Mutational analysis of a minibinder against a winged helix-turn-helix protein

The target was a winged helix-turn-helix domain-containing protein from Halobacteriales, possibly represented here by only one domain.

Target sequence: MSERQPAEWMCNLDERIMELLKREGWATARHIERTMRMNASKGRSYERLRMLTYAGLVAPIFEDSTMYELTREGQMYLAGELDAQHQPRPNPQAV

The starting binder was a helical protein of 65 residues: MTRLERARRELERAVEDLLAAGGGALTPEEARYVVRRAADNPEMAEAFVDDYRRLLRKVRRRAAQ

Predicted structure:
Amino acid sequence: MSERQPAEWMCNLDERIMELLKREGWATARHIERTMRMNASKGRSYERLRMLTYAGLVAPIFEDSTMYELTREGQMYLAGELDAQHQPRPNPQAV
Amino acid sequence: MTRLERARRELERAVEDLLAAGGGALTPEEARYVVRRAADNPEMAEAFVDDYRRLLRKVRRRAAQ
């Protein structure tokens, strides 16, 4: 099974962020804003990074870092080896 | 001075300050890796500088308590 299996809460920007992380190994919300340009303001990108972190698909490279990396689960998701519907559903009010 | 040259200088300074502050927040080995990884990427160097300056503030605050 090679196709991705997204959760209902995921949006197109989430996919683009994880793809960027796979290519470059890191990103910040500022880097995403400068690179993608579509509905990817720094604020929105940070919000998506936080939701992806809660879901276990990305993580800060260390505590309090603004730089994120793809987790093993995130790599599996992009490869179609993970069903994101079975990940914890992020709660926007909790973030 | 180019953006890259400025960012590398700031990163080296931030790394030196964090190493000097102690507490194990950064090892010399990690510092060499970071400087090398960011050597040709001004945006990455700037991101490390921002992160390390915030971390330094936390380390100094803990030491002052």
């Amino acid at each position: 099974m090679s196709e991705r299996q997204p959760a209902e809460w995921m949006c197109n920007l989430d996919e683009r962020i994880m793809e960027l992380l796979k290519r470059e190994g890191w990103a910040t919300a500022r880097h995403i804003e400068r690179t993608m340009r579509m509905n990817a303001s720094k604020g929105r990108s940070y919000e998506r990074l936080r939701m992806l972190t809660y879901a276990g698909l990305v993580a800060p490279i260390f505590e309090d870092s603004t730089m994120y990396e793809l987790t093993r689960e995130g790599q599996m998701y992009l490869a179609g080896e993970l069903d994101a519907q079975h990940q914890p559903r992020p709660n926007p009010q909790a973030v | 001075m180019t953006r890259l040259e400025r960012a590398r200088r700031e990163l080296e300074r931030a790394v030196e300050d964090l190493l000097a502050a102690g507490g194990g927040a950064l090892t010399p080995e990690e510092a060499r890796y970071v400087v090398r990884r960011a050597a040709d990427n001004p945006e990455m160097a700037e991101a490390f500088v921002d992160d390390y300056r915030r971390l330094l503030r936390k380390v100094r605050r803990r030491a002052a308590q």

The site lay mainly along two stretches of the target, K22 to W26 and I61 to E69, where exposed aromatic and aliphatic side chains sat among polar and charged ones. All structures and binding effects described here were computed, not measured. Each candidate was compared with the parent, the best design up to that point. Mutated positions always refer to the binder.

1. The first candidate changed D to N at position 51 and R to F at position 54, both in helix 3. The starting binder could not be placed reliably on the target, so neither residue had known partners. The pair was predicted to be deleterious. Placement remained uncertain, leaving no structural explanation, and the mutations were discarded.

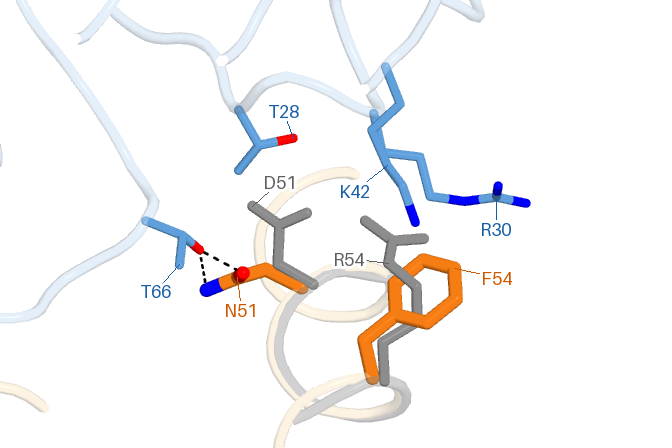
D to N at position 51 and R to F at position 54 near target T28, R30, K42 and T66, with the old binder laid onto the new pose (old side chains gray, new orange, target residues blue). Dashes in these pictures mark polar contacts in a single prediction; the text follows the consensus of the predictions, so the two can differ.

2. Next, N to H at loop position 41 accompanied R to Q at position 54, again without known contacts. This combination was also predicted to be deleterious and yielded no dependable complex. Both candidates had removed R54, but neither isolated its contribution.

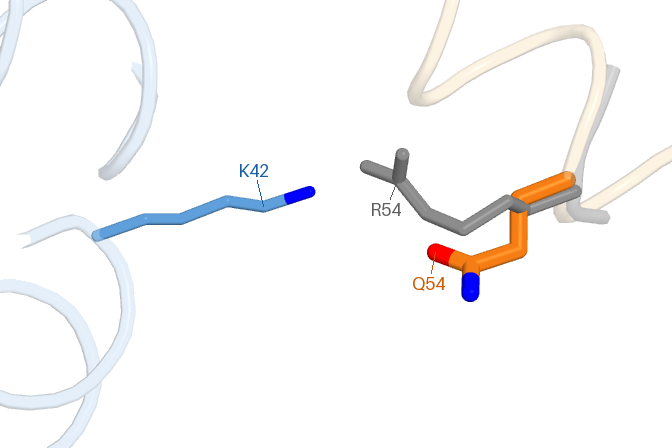
R to Q at position 54 near target K42, with the old binder laid onto the new pose.

3. Helix 3 received M to K at position 44 and F to L at position 48, neither of which had established partners. The mutations were predicted to be beneficial, and the candidate became the parent. In a now well-defined complex, binder K44 formed a salt bridge with target E24, hydrogen-bonded to the W26 backbone and rested against H31 and M67. Binder L48 lay against target W26 and M67. Charge pairing and hydrophobic fit may both have helped, although their effects were not separated.

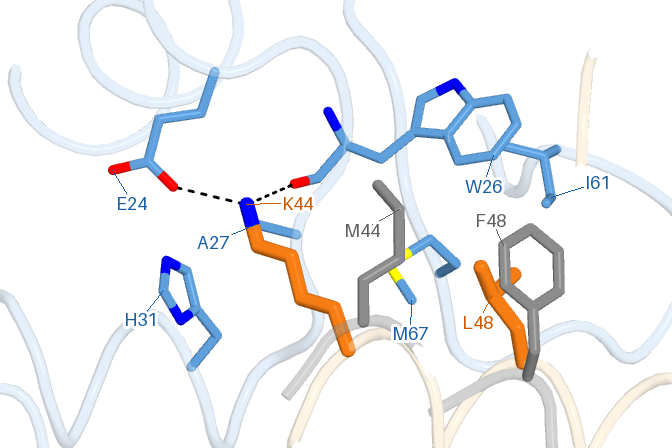
M to K at position 44 and F to L at position 48, with target E24, W26, H31 and M67.

4. The mutation D to E at position 51 lengthened a helix 3 residue that contacted target F62 and hydrogen-bonded to S65 and T66, including the T66 backbone. It was predicted to be strongly deleterious, and the binder lost its defined position. In this parent, the extra methylene may have carried the carboxylate past its partners.

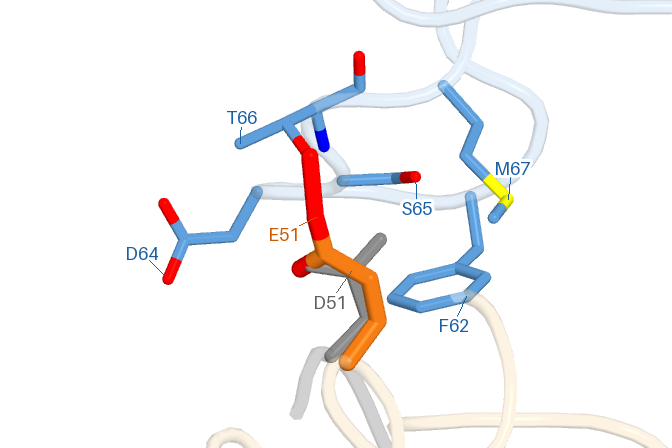
D to E at position 51, with target F62, S65 and T66.

5. This candidate combined D to E at position 17, E to Q at position 30, A to R at position 39 and K to A at position 44. Only K44 had steady contacts, including its salt bridge to target E24. The net effect was predicted to be neutral, and the parent was retained. Binder A44 touched only target W26, but binder Y33 gained a hydrogen bond to target E69, R37 bonded to the target G25 backbone, and E43 met target W26. These gains may have offset the lost lysine.

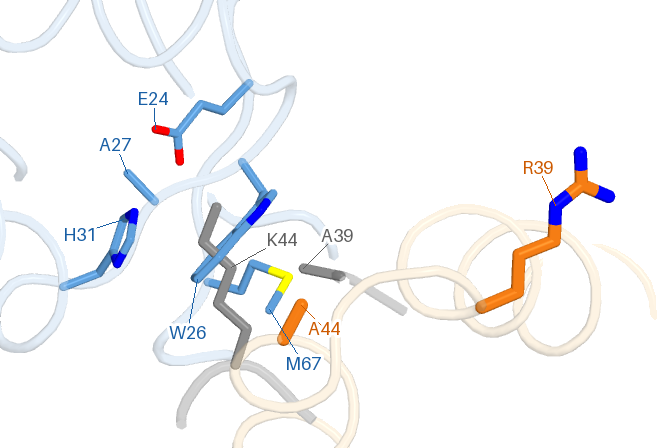
K to A at position 44 and A to R at position 39, with target E24, W26, H31 and M67.

6. In helix 3, L to Y at position 55 was paired with A to R at position 63. The leucine lay against target F62, whereas the alanine had no lasting partner. Together they were predicted to be deleterious. No reliable binding mode emerged, although position 55 was the likelier cause because it lay in the interface.

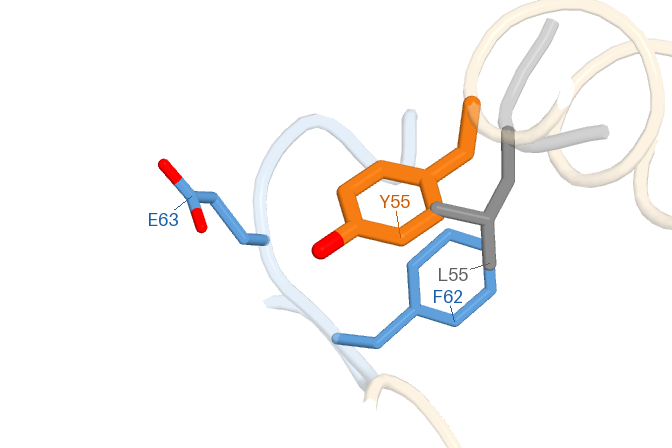
L to Y at position 55, with target F62 and E63.

7. The single mutation A to Q at position 47 enlarged a helix 3 residue that only grazed target T28, T66 and M67. A strongly deleterious effect was predicted, and the complex became uncertain. This parent's arrangement may have left too little room for glutamine.

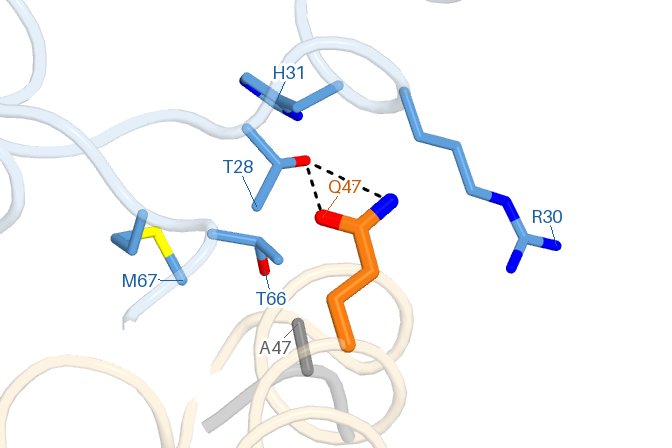
A to Q at position 47, with target T28, T66 and M67.

8. Here R to L at position 37, in helix 2, joined L to F at position 48. Both original residues leaned on target W26, and L48 also reached M67. The pair was predicted to be strongly deleterious, with no trustworthy placement. Altering both sides of the contact with target W26 may have spoiled the fit around its ring.

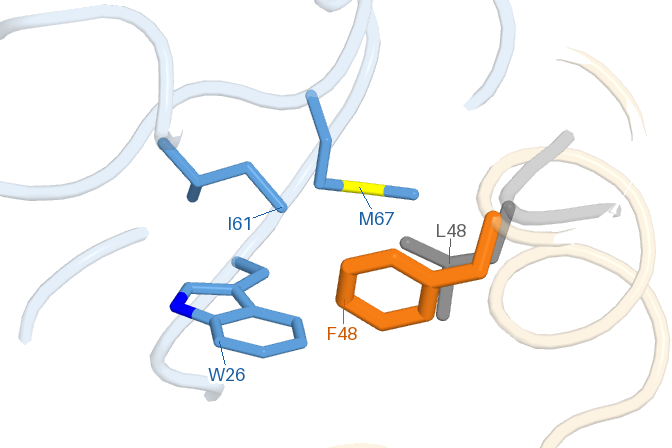
L to F at position 48, with target W26, I61 and M67, the variant laid onto the earlier pose.

9. The mutations D to E at position 51 and L to Y at position 55 were then combined, replacing neighbors of target F62, of which D51 also bonded to S65 and T66. They were predicted to be deleterious, and docking was again ambiguous. Tyrosine thus failed to rescue glutamate in this parent, although the penalty was smaller than for glutamate alone, a difference the contacts did not explain.

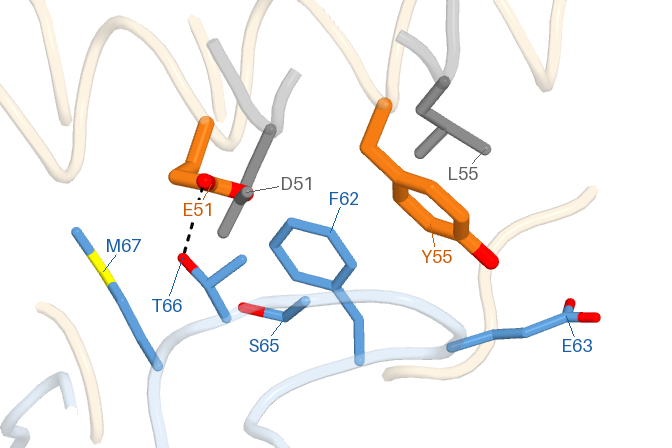
D to E at position 51 and L to Y at position 55, with target F62, E63, S65 and T66.

10. Another candidate carried R to N at position 37, E to D at position 43, A to S at position 47 and L to W at position 48. Binder R37 and L48 had contacted target W26, E43 had formed a salt bridge with target R34, and A47 had brushed target M67. The set was predicted to be strongly deleterious. With no defined interface remaining, the effects of shortening residues 37 and 43 could not be distinguished from those of enlarging 47 and 48.

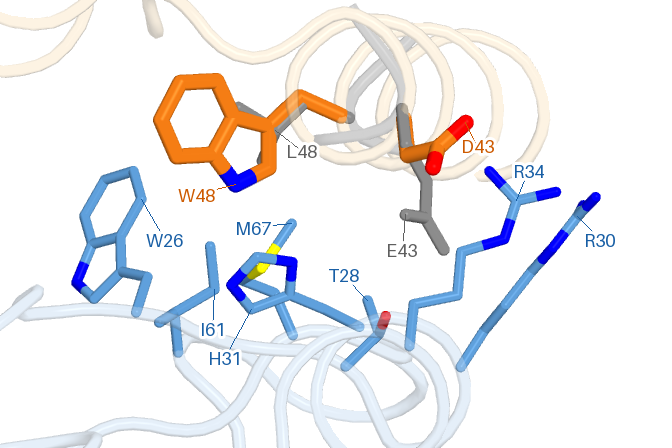
L to W at position 48 and E to D at position 43, with target W26, R34 and M67, the variant laid onto the earlier pose.

11. Tested alone, L to Y at position 55 replaced the leucine beside target F62. It was predicted to be deleterious and left the binder's location unresolved. The tyrosine was therefore sufficient to harm this parent, perhaps because its ring could not be accommodated among the existing neighbors.

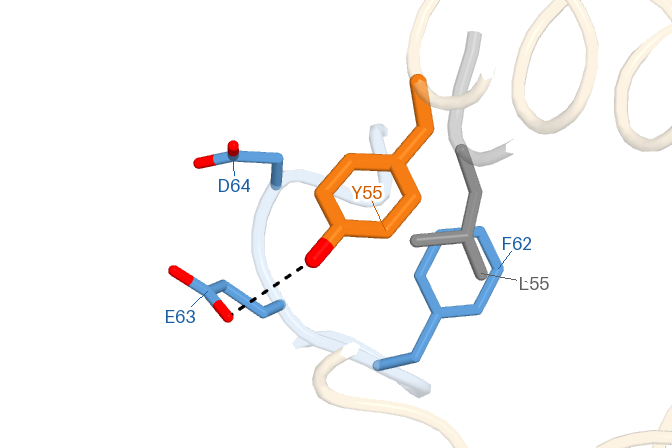
L to Y at position 55, with target F62, E63 and D64.

12. The next set was N to S at position 41, E to L at position 43, K to R at position 44 and L to F at position 48. Binder N41 had skimmed target H31, E43 and K44 had paired with target R34 and E24 respectively, and L48 had touched target W26 and M67. The predicted effect was strongly deleterious, and no clear complex formed. Leucine could not sustain the salt bridge at 43, but added bulk at 44 or 48 may also have contributed.

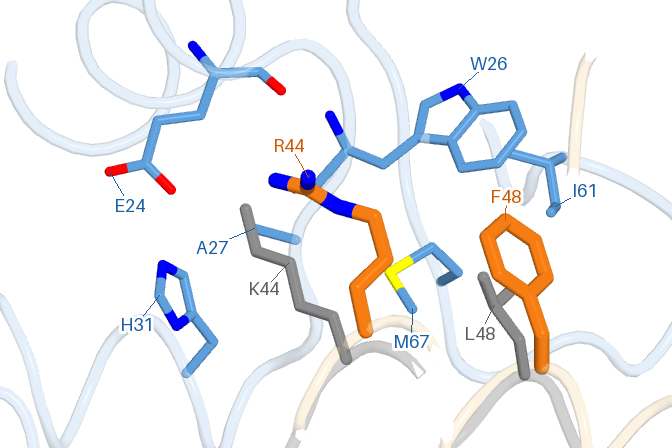
L to F at position 48 and K to R at position 44, with target E24, W26 and M67, the variant laid onto the earlier pose.

13. This candidate joined L to W at position 48, beside target W26 and M67, with D to E at position 51, beside target F62, S65 and T66. The combination was predicted to be strongly deleterious and could not be positioned reliably. Glutamate alone had behaved similarly, so the result said little about tryptophan.

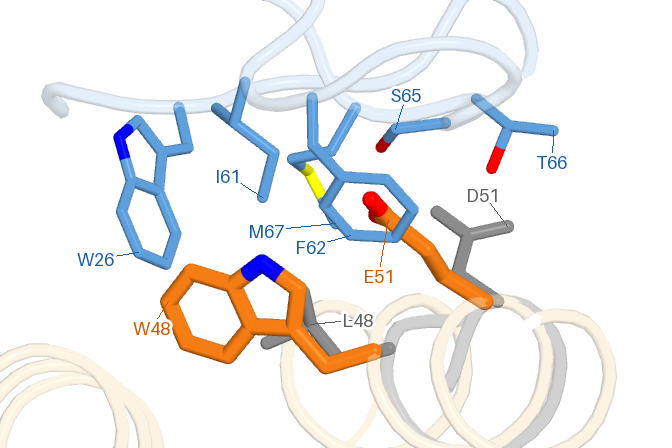
D to E at position 51 and L to W at position 48, with target W26, F62, S65 and M67, the variant laid onto the earlier pose.

14. The mutation Y to A at position 52 removed a helix 3 ring that lay against target F62. It was predicted to be beneficial and was carried forward. Alanine made only slight contact with target F62, while binder L55 gained contact with target E63. The tyrosine had probably crowded this loop, and its removal may have let the helix settle more closely.

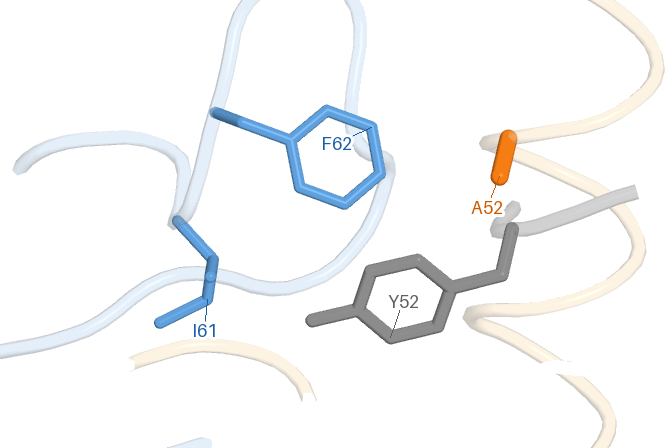
Y to A at position 52, with target I61 and F62.

15. The new parent received A to N at position 25, K to W at position 44, A to P at position 47 and A to Y at position 52. The alanines had lightly touched target E63, M67 and F62 respectively, and K44 had bonded to the target W26 backbone. These mutations were predicted to be strongly deleterious, leaving no credible binding mode. Proline tends to disrupt helices and tyrosine reversed the preceding gain, but neither was isolated here.

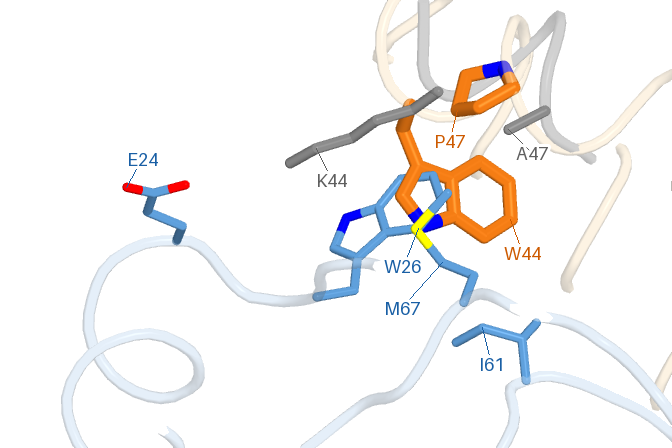
K to W at position 44 and A to P at position 47, with target E24, W26 and M67, the variant laid onto the earlier pose.

16. A further candidate combined Y to H at position 33, A to G at position 38, D to T at position 51 and L to K at position 55. Binder Y33 had bonded to target E69 and D51 to target S65 and T66, while A38 had grazed target W26 and L55 had covered target F62 and E63. A strongly deleterious outcome was predicted, with placement again uncertain. Lost hydrogen bonds, a helix-destabilizing glycine and a charge beside target F62 were all possible causes.

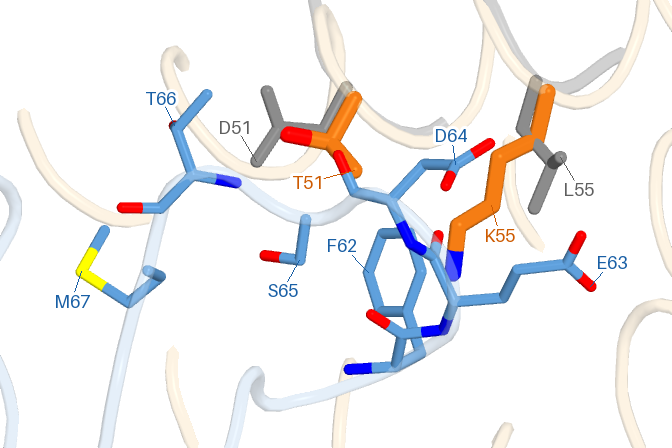
D to T at position 51 and L to K at position 55, with target F62, E63, S65 and T66, the variant laid onto the earlier pose.

17. Next came V to I at position 15, L to W at position 48, D to E at position 51 and L to Y at position 55. Binder V15, in helix 1, had no steady partner. The others all touched target F62, with L48 also reaching W26 and M67, D51 bonding to S65 and T66, and L55 meeting E63. The set was predicted to be beneficial and became the parent. Binder W48 contacted target W26 and F62, E51 lay along target I61, F62 and M67 while bonding to S65, and Y55 kept the leucine's partners. Binder I15 remained outside the interface, but L18 gained target F62, V34 shifted from target F62 to W26, and R37 bonded to the target K22 backbone. Space freed at position 52 may have admitted the larger residues that were previously unfavorable, although their joint introduction or I15 could also have mattered.

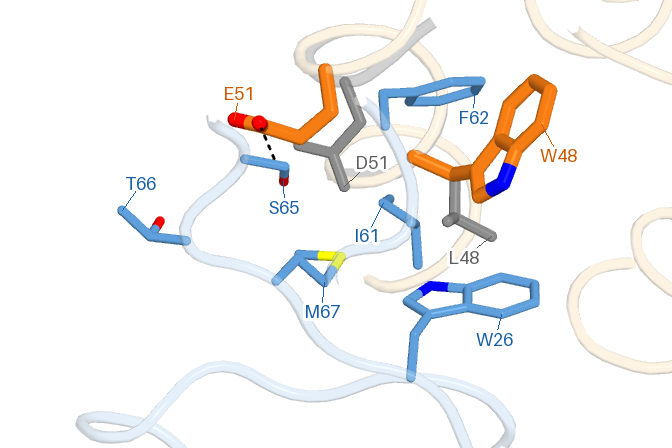
D to E at position 51 and L to W at position 48, with target W26, I61, F62, S65 and M67, the old binder laid onto the new pose.

18. The mutations E to K at position 30 and A to Q at position 47 altered a helix 2 residue without steady contacts and a helix 3 residue resting on target M67. They were predicted to be beneficial and were kept. Binder K30 formed a salt bridge with target E69, Q47 maintained the M67 contact, and K44 gained a hydrogen bond to the target E24 backbone. Reversing the charge near an acidic target residue plausibly helped, and the rearranged interface apparently tolerated glutamine, but neither contribution was isolated.

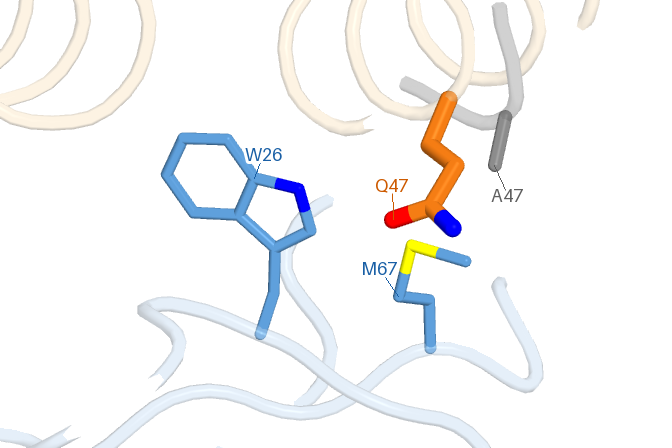
A to Q at position 47, with target W26 and M67.

Candidate 18 was the best design overall, with a confidently modelled interface and far better predicted binding than the starting binder.

Final sequence: MTRLERARRELERAIEDLLAAGGGALTPEKARYVVRRAADNPEKAEQWVDEARRYLRKVRRRAAQ

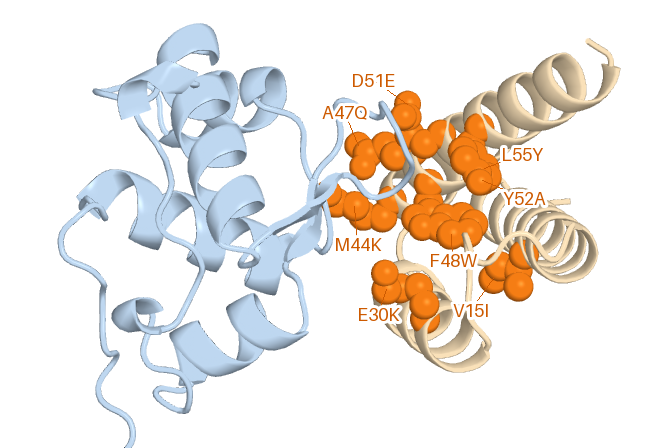
The final complex, with the target pale blue, the binder pale orange and side chains that differ from the start as orange spheres.

The predictions favored a binder that enclosed target W26 and F62. An aromatic W48 spanned both, with binder V34, R37 and A38 around the tryptophan, and L18, E51, A52 and Y55 around the phenylalanine. Binder Q47 and E51 covered target M67, and the acid at position 51 also hydrogen-bonded to target S65. Around this core, the models favored basic side chains facing the target's acids: binder K30 with E69, K44 with E24, K58 with D64 and R62 with E63. Binder R37, K44 and K58 also bonded to the target backbone, although the lysine at 44 had been replaceable in one combination.

The clearest single preference was for a small residue at position 52. The predictions argued against enlarging positions 47, 48, 51 or 55 while tyrosine remained there, and supported the larger residues only in combination, after it had gone. Proline or glycine in the contacting helices and replacement of R37 appeared only in deleterious sets, so they warranted caution without being individually implicated.